Designing a nanobody against a Staphylococcaceae endonuclease

The target is a group I intron-associated PD-(D/E)XK endonuclease from Staphylococcaceae.

Target sequence: MAHESTLTGGVSEHLATAMLLSNGFSVFHAAVPEVYDLIVVGKDDDGDNVVFTVQVKTVKIRSDREGQVVIKGANSNGVPYSRKDVDYIFGVHLDSNTGYLIPNNEQSEYWAMDFETARTKWTEYSL

Starting nanobody, numbered sequentially along its chain: QVQLVETGGGLVQAGGSLRLSCAASGRSISGYAMAWFRQAPGTEREFVALIKWKGNTHYADSVKGRFVISRDNDKNMAYLQMNSLKSEDTAIYYCGAGDRLMRSYYDSPLRYAYWGQGTQVTVSS

The predicted pose of the binder on its target:
């Protein structure tokens, strides 16, 4: 039986897939464990082809930080993902079914003061 | 990382022209949207112009028809041609680089991950 955090991560990964599919991207899951969770194929806002790798993370609301919207950018060992392996972090907020596509800047953490700021700072997707 | 350096600022009389340059290093700008923002004392950074990696442009209403943004990906440069300058154009001008997958909020400084140090433009009457 999977650990609770593994189940939560699986839910976030499937929601990220659904959000991206509903927005016109094709999404490919890794057949074996990889540094990234998804390969995403589609078109950018100018209509040009794009292919990018995505690591999916579950958004956390930090009540101890005045409600900051926080997404991890690092693996379980605290090491930030390399831009060679991961193009974007996709943060899923489970309560609102909202996702944030964040360019990987090799940071351990990404945050915004609130959801209004998050929507401005990062590209937002929803179902 | 992308490093950005602005040049070309200075003192100019109203009605005059200046051309700002933004030299990038560390990475090619061909995968980035490039923008100019400006900041006068006591104000927040204000959007001026954006050029996407394929050349599509957006301008603030206050500069439309007077300013032209351009890019030269081979030289790793972005430019802002400023014509018919007015005293209200006086500010520090910043070059910013934003993500290729940007869809909205391009007039917010929050969308841009890399910034130069700024170059002062002063328009005297």
């Amino acid at each position: 039986m999977a650990h609770e955090s593994t189940l939560t991560g699986g839910v976030s990964e499937h929601l990220a897939t659904a959000m991206l599919l509903s927005n016109g991207f094709s999404v490919f899951h890794a057949a074996v464990p990889e540094v990234y969770d998804l390969i995403v194929v589609g078109k950018d806002d100018d209509g040009d082809n794009v292919v990018f790798t995505v690591q999916v993370k579950t958004v956390k609301i930090r009540s101890d930080r005045e409600g900051q919207v926080v997404i991890k950018g690092a693996n379980s060992n605290g090491v930030p993902y390399s831009r060679k392996d991961v193009d974007y972090i996709f943060g899923v907020h489970l309560d609102s079914n909202t996702g944030y596509l964040i360019p990987n800047n090799e940071q351990s953490e990404y945050w915004a003061m609130d959801f209004e700021t998050a929507r401005t700072k990062w590209t937002e997707y929803s179902l | 990382q992308v490093q950005l350096v602005e040049t070309g600022g200075g003192l100019v009389q109203a009605g005059g022209s200046l051309r700002l340059s933004c030299a990038a290093s560390g990475r090619s700008i061909s995968g980035y949207a490039m923008a100019w923002f400006r900041q006068a004392p006591g104000t927040e950074r204000e959007f001026v112009a954006l050029i996407k990696w394929k050349g599509n442009t957006h301008y603030a209403d206050s500069v439309k028809g007077r300013f032209v943004i351009s890019r030269d990906n081979d030289k790793n440069m972005a430019y802002l041609q400023m014509n018919s300058l007015k005293s209200e154009d006086t500010a520090i001008y910043y070059c910013g680089a934003g993500d290729r997958l940007m869809r909205s909020y391009y007039d917010s400084p929050l969308r841009y991950a890399y910034w130069g140090q700024g170059t002062q433009v002063t328009v005297s009457s």

Every structure and binding outcome here is a computed prediction, and none comes from an assay.

1. Problem: What follows from changing the binder's Tyr105 to Thr and Arg111 to Asn? Solution: Predicted binding is far weaker, so the starting design stays. Tyr105 originally rests on target Arg119 and Thr120, while Arg111 lies along target Thr120 to Trp122 and hydrogen-bonds to Thr123 and the Lys121 backbone. The mutant cannot be placed reliably, perhaps because its shorter side chains fall short of this patch.

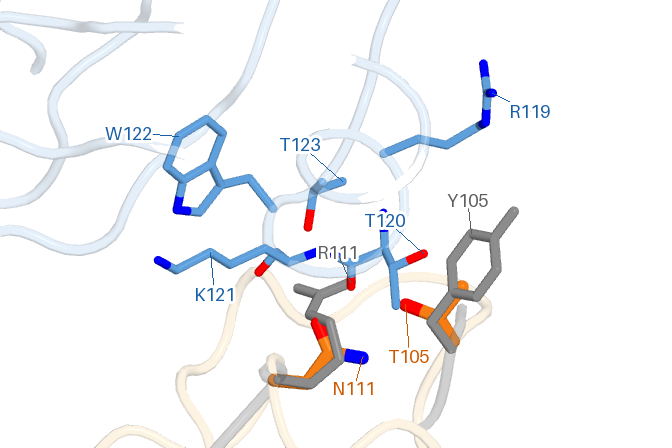
Tyr105 to Thr and Arg111 to Asn, overlaid on the earlier pose near target Arg119 to Thr123, with old side chains gray, new ones orange and target residues blue. Only one of the repeated predictions is pictured each time, with dashes for its possible hydrogen bonds; only those that persist from model to model count as bonds in the text.

2. Problem: How does the binder fare with Lys52 to Thr and Leu101 to Phe? Solution: It comes out ahead in the prediction, and both replacements are kept. Position 52 trades a salt bridge with target Asp45 for a hydrogen bond and packing with Asp46. Phe101 retains target Asp44, Phe52, Tyr88 and Leu101 as neighbors, exchanges Val50 for Phe25, and bonds through its backbone to Thr123. The backbone of binder residues 100 to 103 also gains hydrogen bonds to target Asp45. The ring may fill this largely hydrophobic pocket better, though either replacement could be responsible.

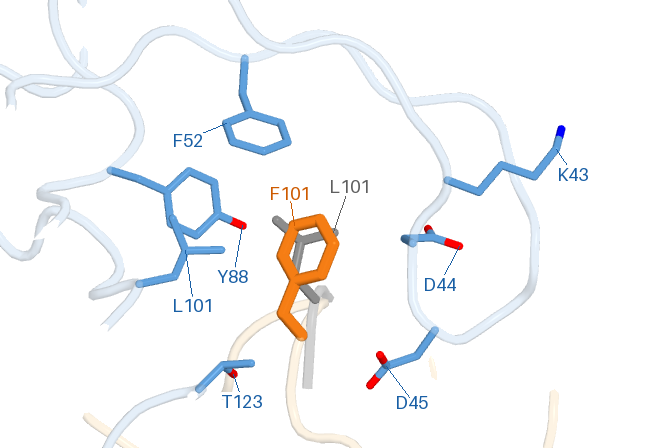
Leu101 to Phe, with target Asp44, Phe52, Tyr88, Leu101 and Thr123.

3. Problem: What does binder Arg111 to Lys do alone? Solution: It is expected to reduce affinity and is dropped. Lysine still bonds to the target backbone, but loses the Thr123 hydrogen bond and the packing against Trp122. Arginine's broad guanidinium group apparently supplies more than charge.

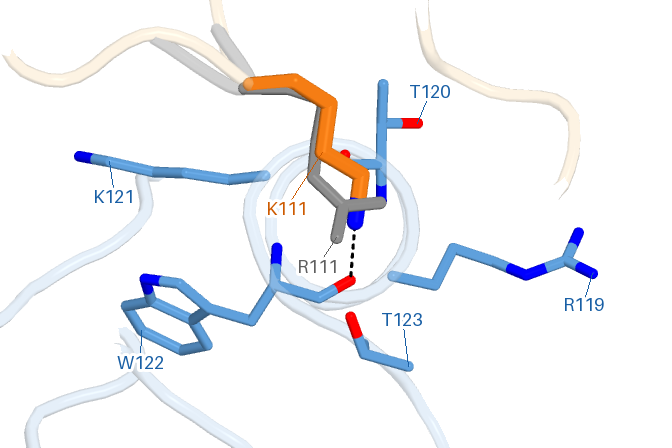
Arg111 to Lys, beside target Arg119 to Thr123.

4. Problem: What about Ser104 to Lys with Ala113 to Leu in the binder? Solution: Predicted binding is essentially unchanged, and the pair is not adopted. Position 104 makes no lasting contact either way. Ala113 grazes target Asn105, whereas leucine rests on target Pro103; meanwhile, binder Gln1 loses its hydrogen bond to the Asn105 backbone.

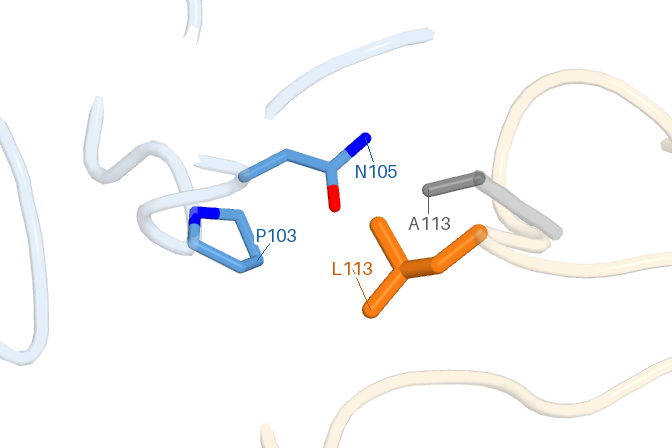
Ala113 to Leu, with target Pro103 and Asn105.

5. Problem: What happens with binder Asp99 to Met and Phe101 to Leu? Solution: The mutant falls far behind the best design so far in the prediction and is discarded. It has no dependable pose. Methionine cannot reproduce Asp99's hydrogen bond to target Tyr88, and leucine removes the ring from the pocket. Since the starting design docks with leucine there, suspicion falls mainly on losing Asp99.

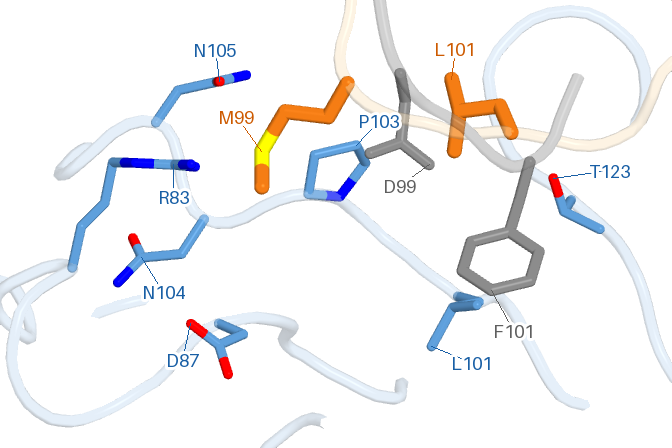
Asp99 to Met and Phe101 to Leu, overlaid on the earlier pose near target Leu101, Pro103 and Thr123.

6. Problem: How do binder Trp53 to Leu and His58 to Glu compare? Solution: Predicted binding is stronger, making this the best design so far. Trp53 touches and hydrogen-bonds to target Asp44, while leucine only brushes Asp46. Neither residue at 58 engages the target steadily, so the contacts do not explain the gain.

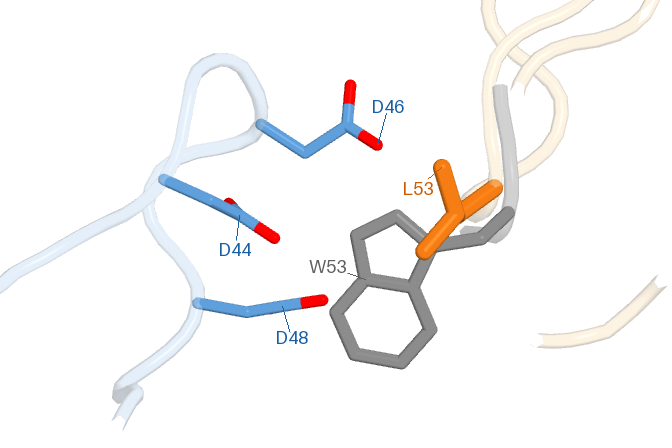
Trp53 to Leu, with target Asp44, Asp46 and Asp48.

7. Problem: What comes of binder Asn56 to Lys and Phe101 to Lys? Solution: The mutant is far less likely to bind, by the model, and is set aside. Previously Asn56 hydrogen-bonds to target Asp46 and Phe101 occupies the pocket; now no convincing pose emerges. Burying a charge among hydrophobic side chains is a plausible cause.

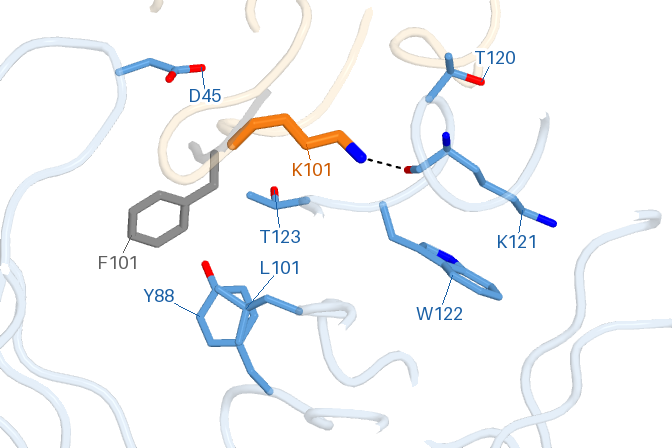
Phe101 to Lys, with target Asp45, Tyr88, Leu101 and Thr123.

8. Problem: Where do Asn56 to Arg and Leu110 to Met leave the binder? Solution: It is about level in the prediction, so neither is kept. Arg56 turns the hydrogen bond with target Asp46 into a salt bridge, and Met110 reaches target Thr117 as well as Thr120 and Lys121. The cost of ordering more flexible side chains may offset these additions.

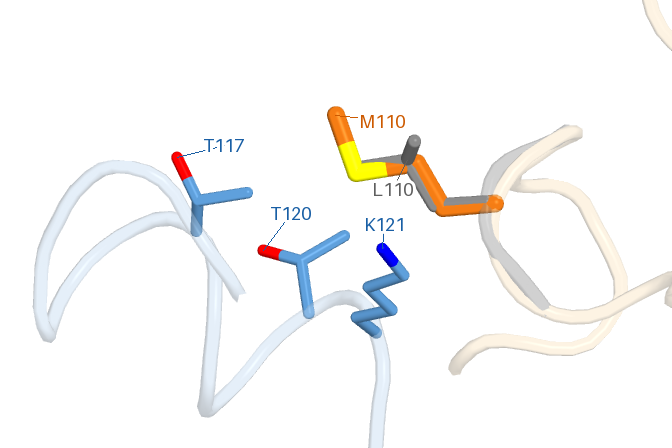
Leu110 to Met, with target Thr117, Thr120 and Lys121.

9. Problem: What is the effect of binder Arg100 to Asn? Solution: It is expected to reduce affinity sharply and is rejected. Arg100 lies against target Asp44 and Val50 and forms a salt bridge with Asp44. Short, neutral asparagine cannot make that bridge, which may be why the mutant finds no reliable placement.

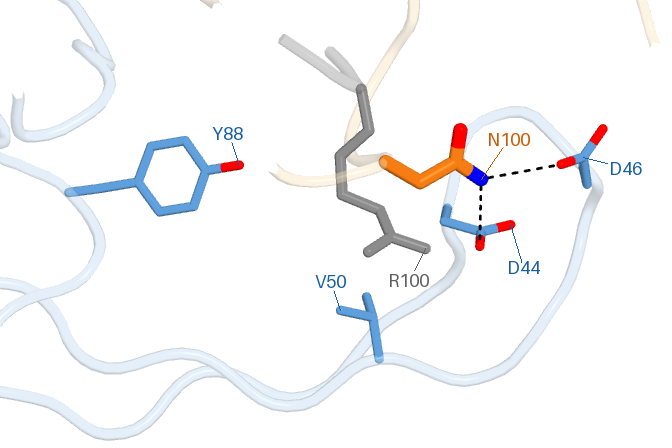
Arg100 to Asn, with target Asp44, Asp46, Val50 and Tyr88.

10. Problem: What does binder Ala113 to Leu do by itself? Solution: It is expected to enhance affinity and is carried forward. Leucine again replaces a glancing touch on target Asn105 with packing on Pro103, probably a useful nonpolar contact. Binder Tyr114 settles against target Asn105 and binder Arg111 against Thr120, although binder Arg100 loses its backbone bond to Asp45. Mutant 4 differs at positions 53, 58 and 104, so context appears to matter.

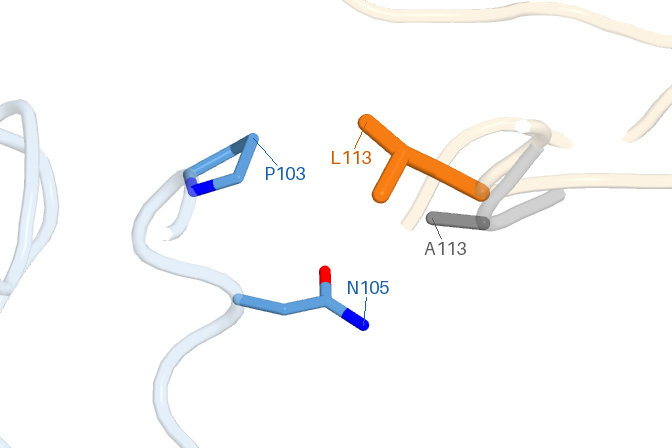
Ala113 to Leu, beside target Pro103 and Asn105.

11. Problem: How does the binder respond to Tyr105 to Glu and Leu110 to Phe? Solution: Predicted binding is much weaker, and both are dropped. Phe110 keeps leucine's contacts with target Thr120 and Lys121, but Glu105 loses tyrosine's hold on Thr120, and binder Arg111 stops packing against target Trp122. Lost packing or added negative charge near an acidic target could contribute.

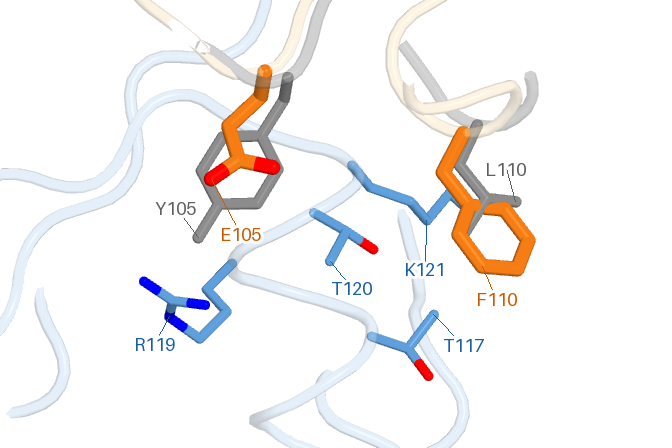
Tyr105 to Glu and Leu110 to Phe, with target Thr117, Arg119, Thr120 and Lys121.

12. Problem: What results from binder Arg27 to Gly and Phe101 to Tyr? Solution: The mutant is inferior by the score and is not kept. Glycine removes a like-charge encounter with target Arg83, but also the packing there. Tyr101 preserves the pocket contacts and adds a hydrogen bond to the target's Lys43 backbone. Burying a hydroxyl or loosening the loop with glycine may outweigh that bond.

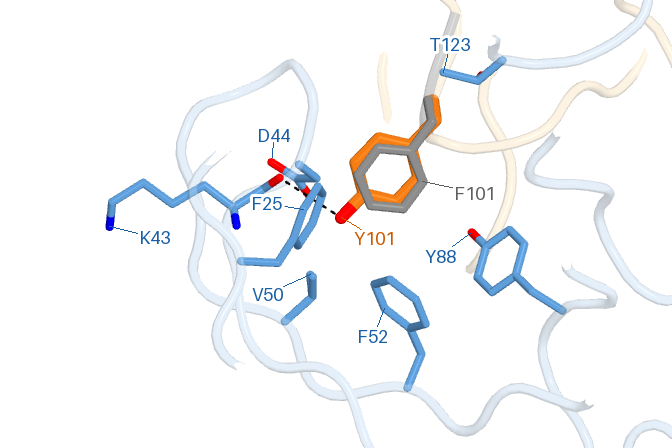
Phe101 to Tyr, with target Phe25, Lys43, Phe52 and Tyr88.

13. Problem: What about binder Leu53 to Lys with Met102 to Tyr? Solution: The pair comes out behind in the prediction and is discarded. Unlike leucine, Lys53 forms salt bridges with target Asp44 and Asp48. Tyr102 keeps the backbone bond to target Asp45 and adds a hydrogen bond to Asp46. However, binder Thr52 and Lys54 lose some of their contact with Asp46, suggesting competition for this acidic loop.

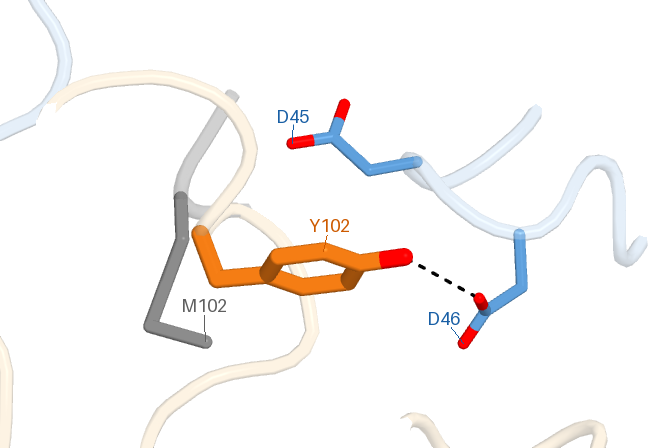
Met102 to Tyr, with target Asp45 and Asp46.

14. Problem: How do binder Phe101 to Met and Tyr105 to Phe fare? Solution: Predicted binding is about the same, and the best design so far stands. Methionine touches the same pocket residues as phenylalanine, while Phe105 keeps target Thr120 and adds Arg119. Hydrophobic bulk at 101 and a ring at 105 seem sufficient.

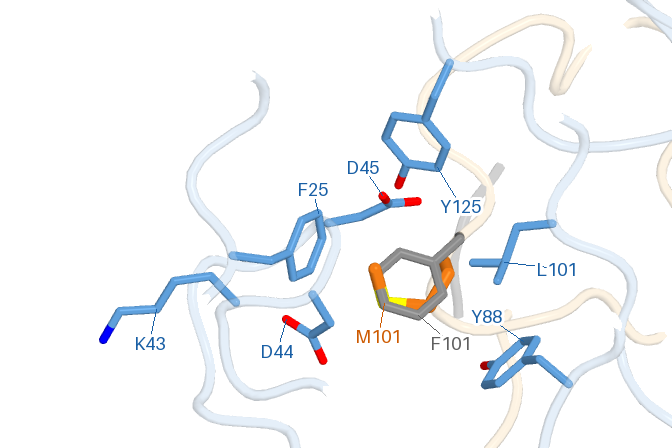
Phe101 to Met, with target Phe25, Asp44, Tyr88 and Leu101.

15. Problem: What follows from binder Lys54 to Arg and Arg111 to Ile? Solution: By the model, this mutant is much less likely to bind, and it is rejected. Arg54 preserves the salt bridge to target Asp48. Ile111 touches only target Lys121 and forfeits arginine's hydrogen bonds to Thr120, Trp122 and Thr123, the likelier source of the loss.

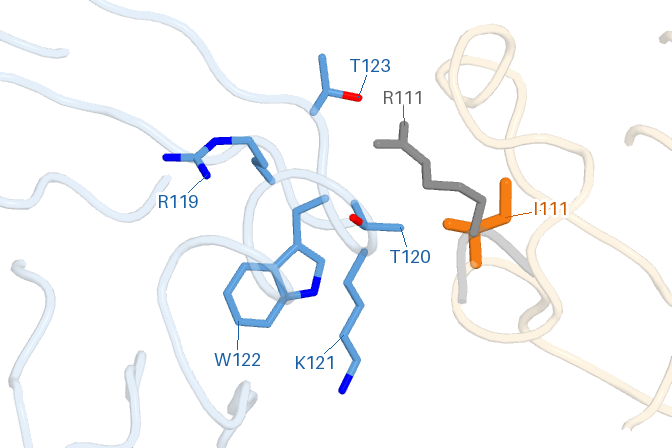
Arg111 to Ile, beside target Arg119 to Thr123.

16. Problem: What happens with binder Arg100 to Lys and Arg103 to Lys? Solution: Predicted binding is weaker, so both arginines stay. Lys103 reproduces the old contacts, including packing on target Thr123 and Tyr125. Lys100 gains a backbone bond to target Asp45 but loses Val50 and the Asp44 salt bridge, which probably matters more.

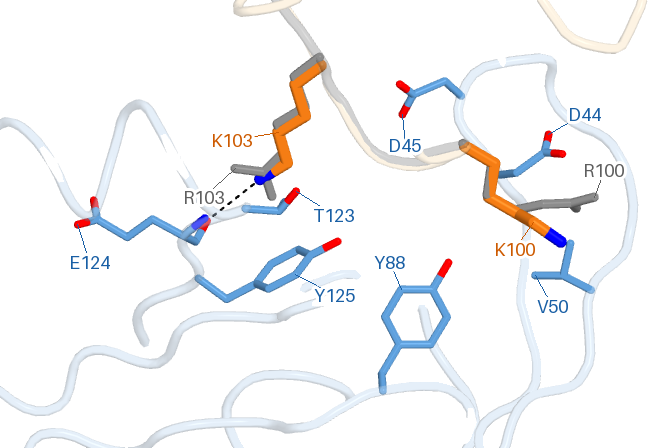
Arg100 to Lys and Arg103 to Lys, with target Asp44, Asp45, Val50, Thr123 and Tyr125.

17. Problem: Where do Leu110 to Tyr and Arg111 to Lys leave the binder? Solution: It comes out far behind in the prediction, and neither is adopted. Tyr110 exchanges target Thr120 for Thr117. Lys111 keeps the bond to target Thr123 but loses the Thr120 backbone bond and Trp122 packing. Lysine alone is unfavorable in mutant 3, and the bulky tyrosine may compound that.

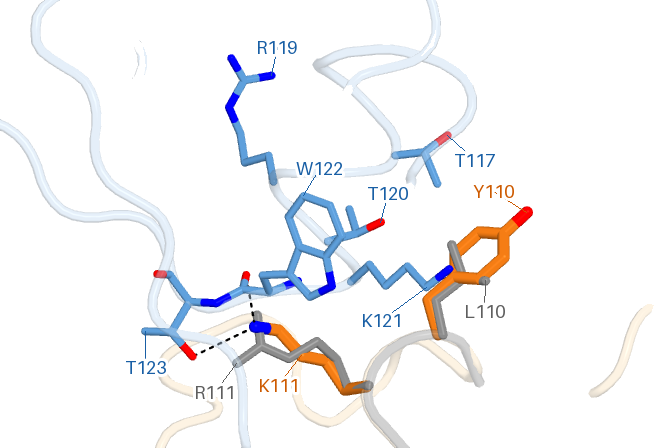
Leu110 to Tyr and Arg111 to Lys, with target Thr117 and Arg119 to Thr123.

The best design overall is mutant 10, carrying Lys52 to Thr, Trp53 to Leu, His58 to Glu, Leu101 to Phe and Ala113 to Leu. Its predicted binding is far stronger than the starting design's, and its interface is modelled with confidence.

Final sequence: QVQLVETGGGLVQAGGSLRLSCAASGRSISGYAMAWFRQAPGTEREFVALITLKGNTEYADSVKGRFVISRDNDKNMAYLQMNSLKSEDTAIYYCGAGDRFMRSYYDSPLRYLYWGQGTQVTVSS

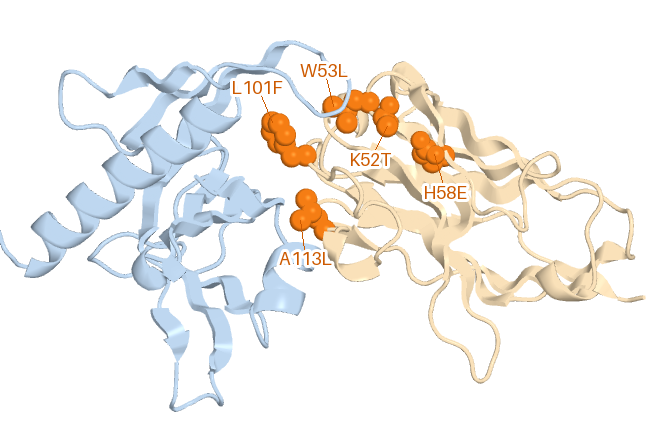
The final complex, with the target pale blue, the binder pale orange and side chains that differ from the start as orange spheres.

The predictions favor an interface carried mainly by the binder's CDR3 loop. Position 101 suits a large hydrophobic side chain, phenylalanine or apparently methionine, against target Phe25, Phe52, Tyr88 and Leu101. Arginine is preferred at 100, pairing with target Asp44, and at 111, bonding along target Thr120 to Thr123. Leucine at 113 covers target Pro103. Paired replacements suggest, less firmly, keeping binder Asp99, an aromatic ring at 105, and leucine or methionine at 110. In CDR2, the polar Thr52, Lys54 and Asn56 meet the target's acidic loop at Asp46 and Asp48.

The predictions disfavor shortening binder Arg100 or Arg111, even to lysine, and mutants that put a charge at 101 or 105 fare poorly. Extra salt bridges to the acidic loop bring no predicted gain in the mutants that form them, so a new contact has to be weighed against those it displaces.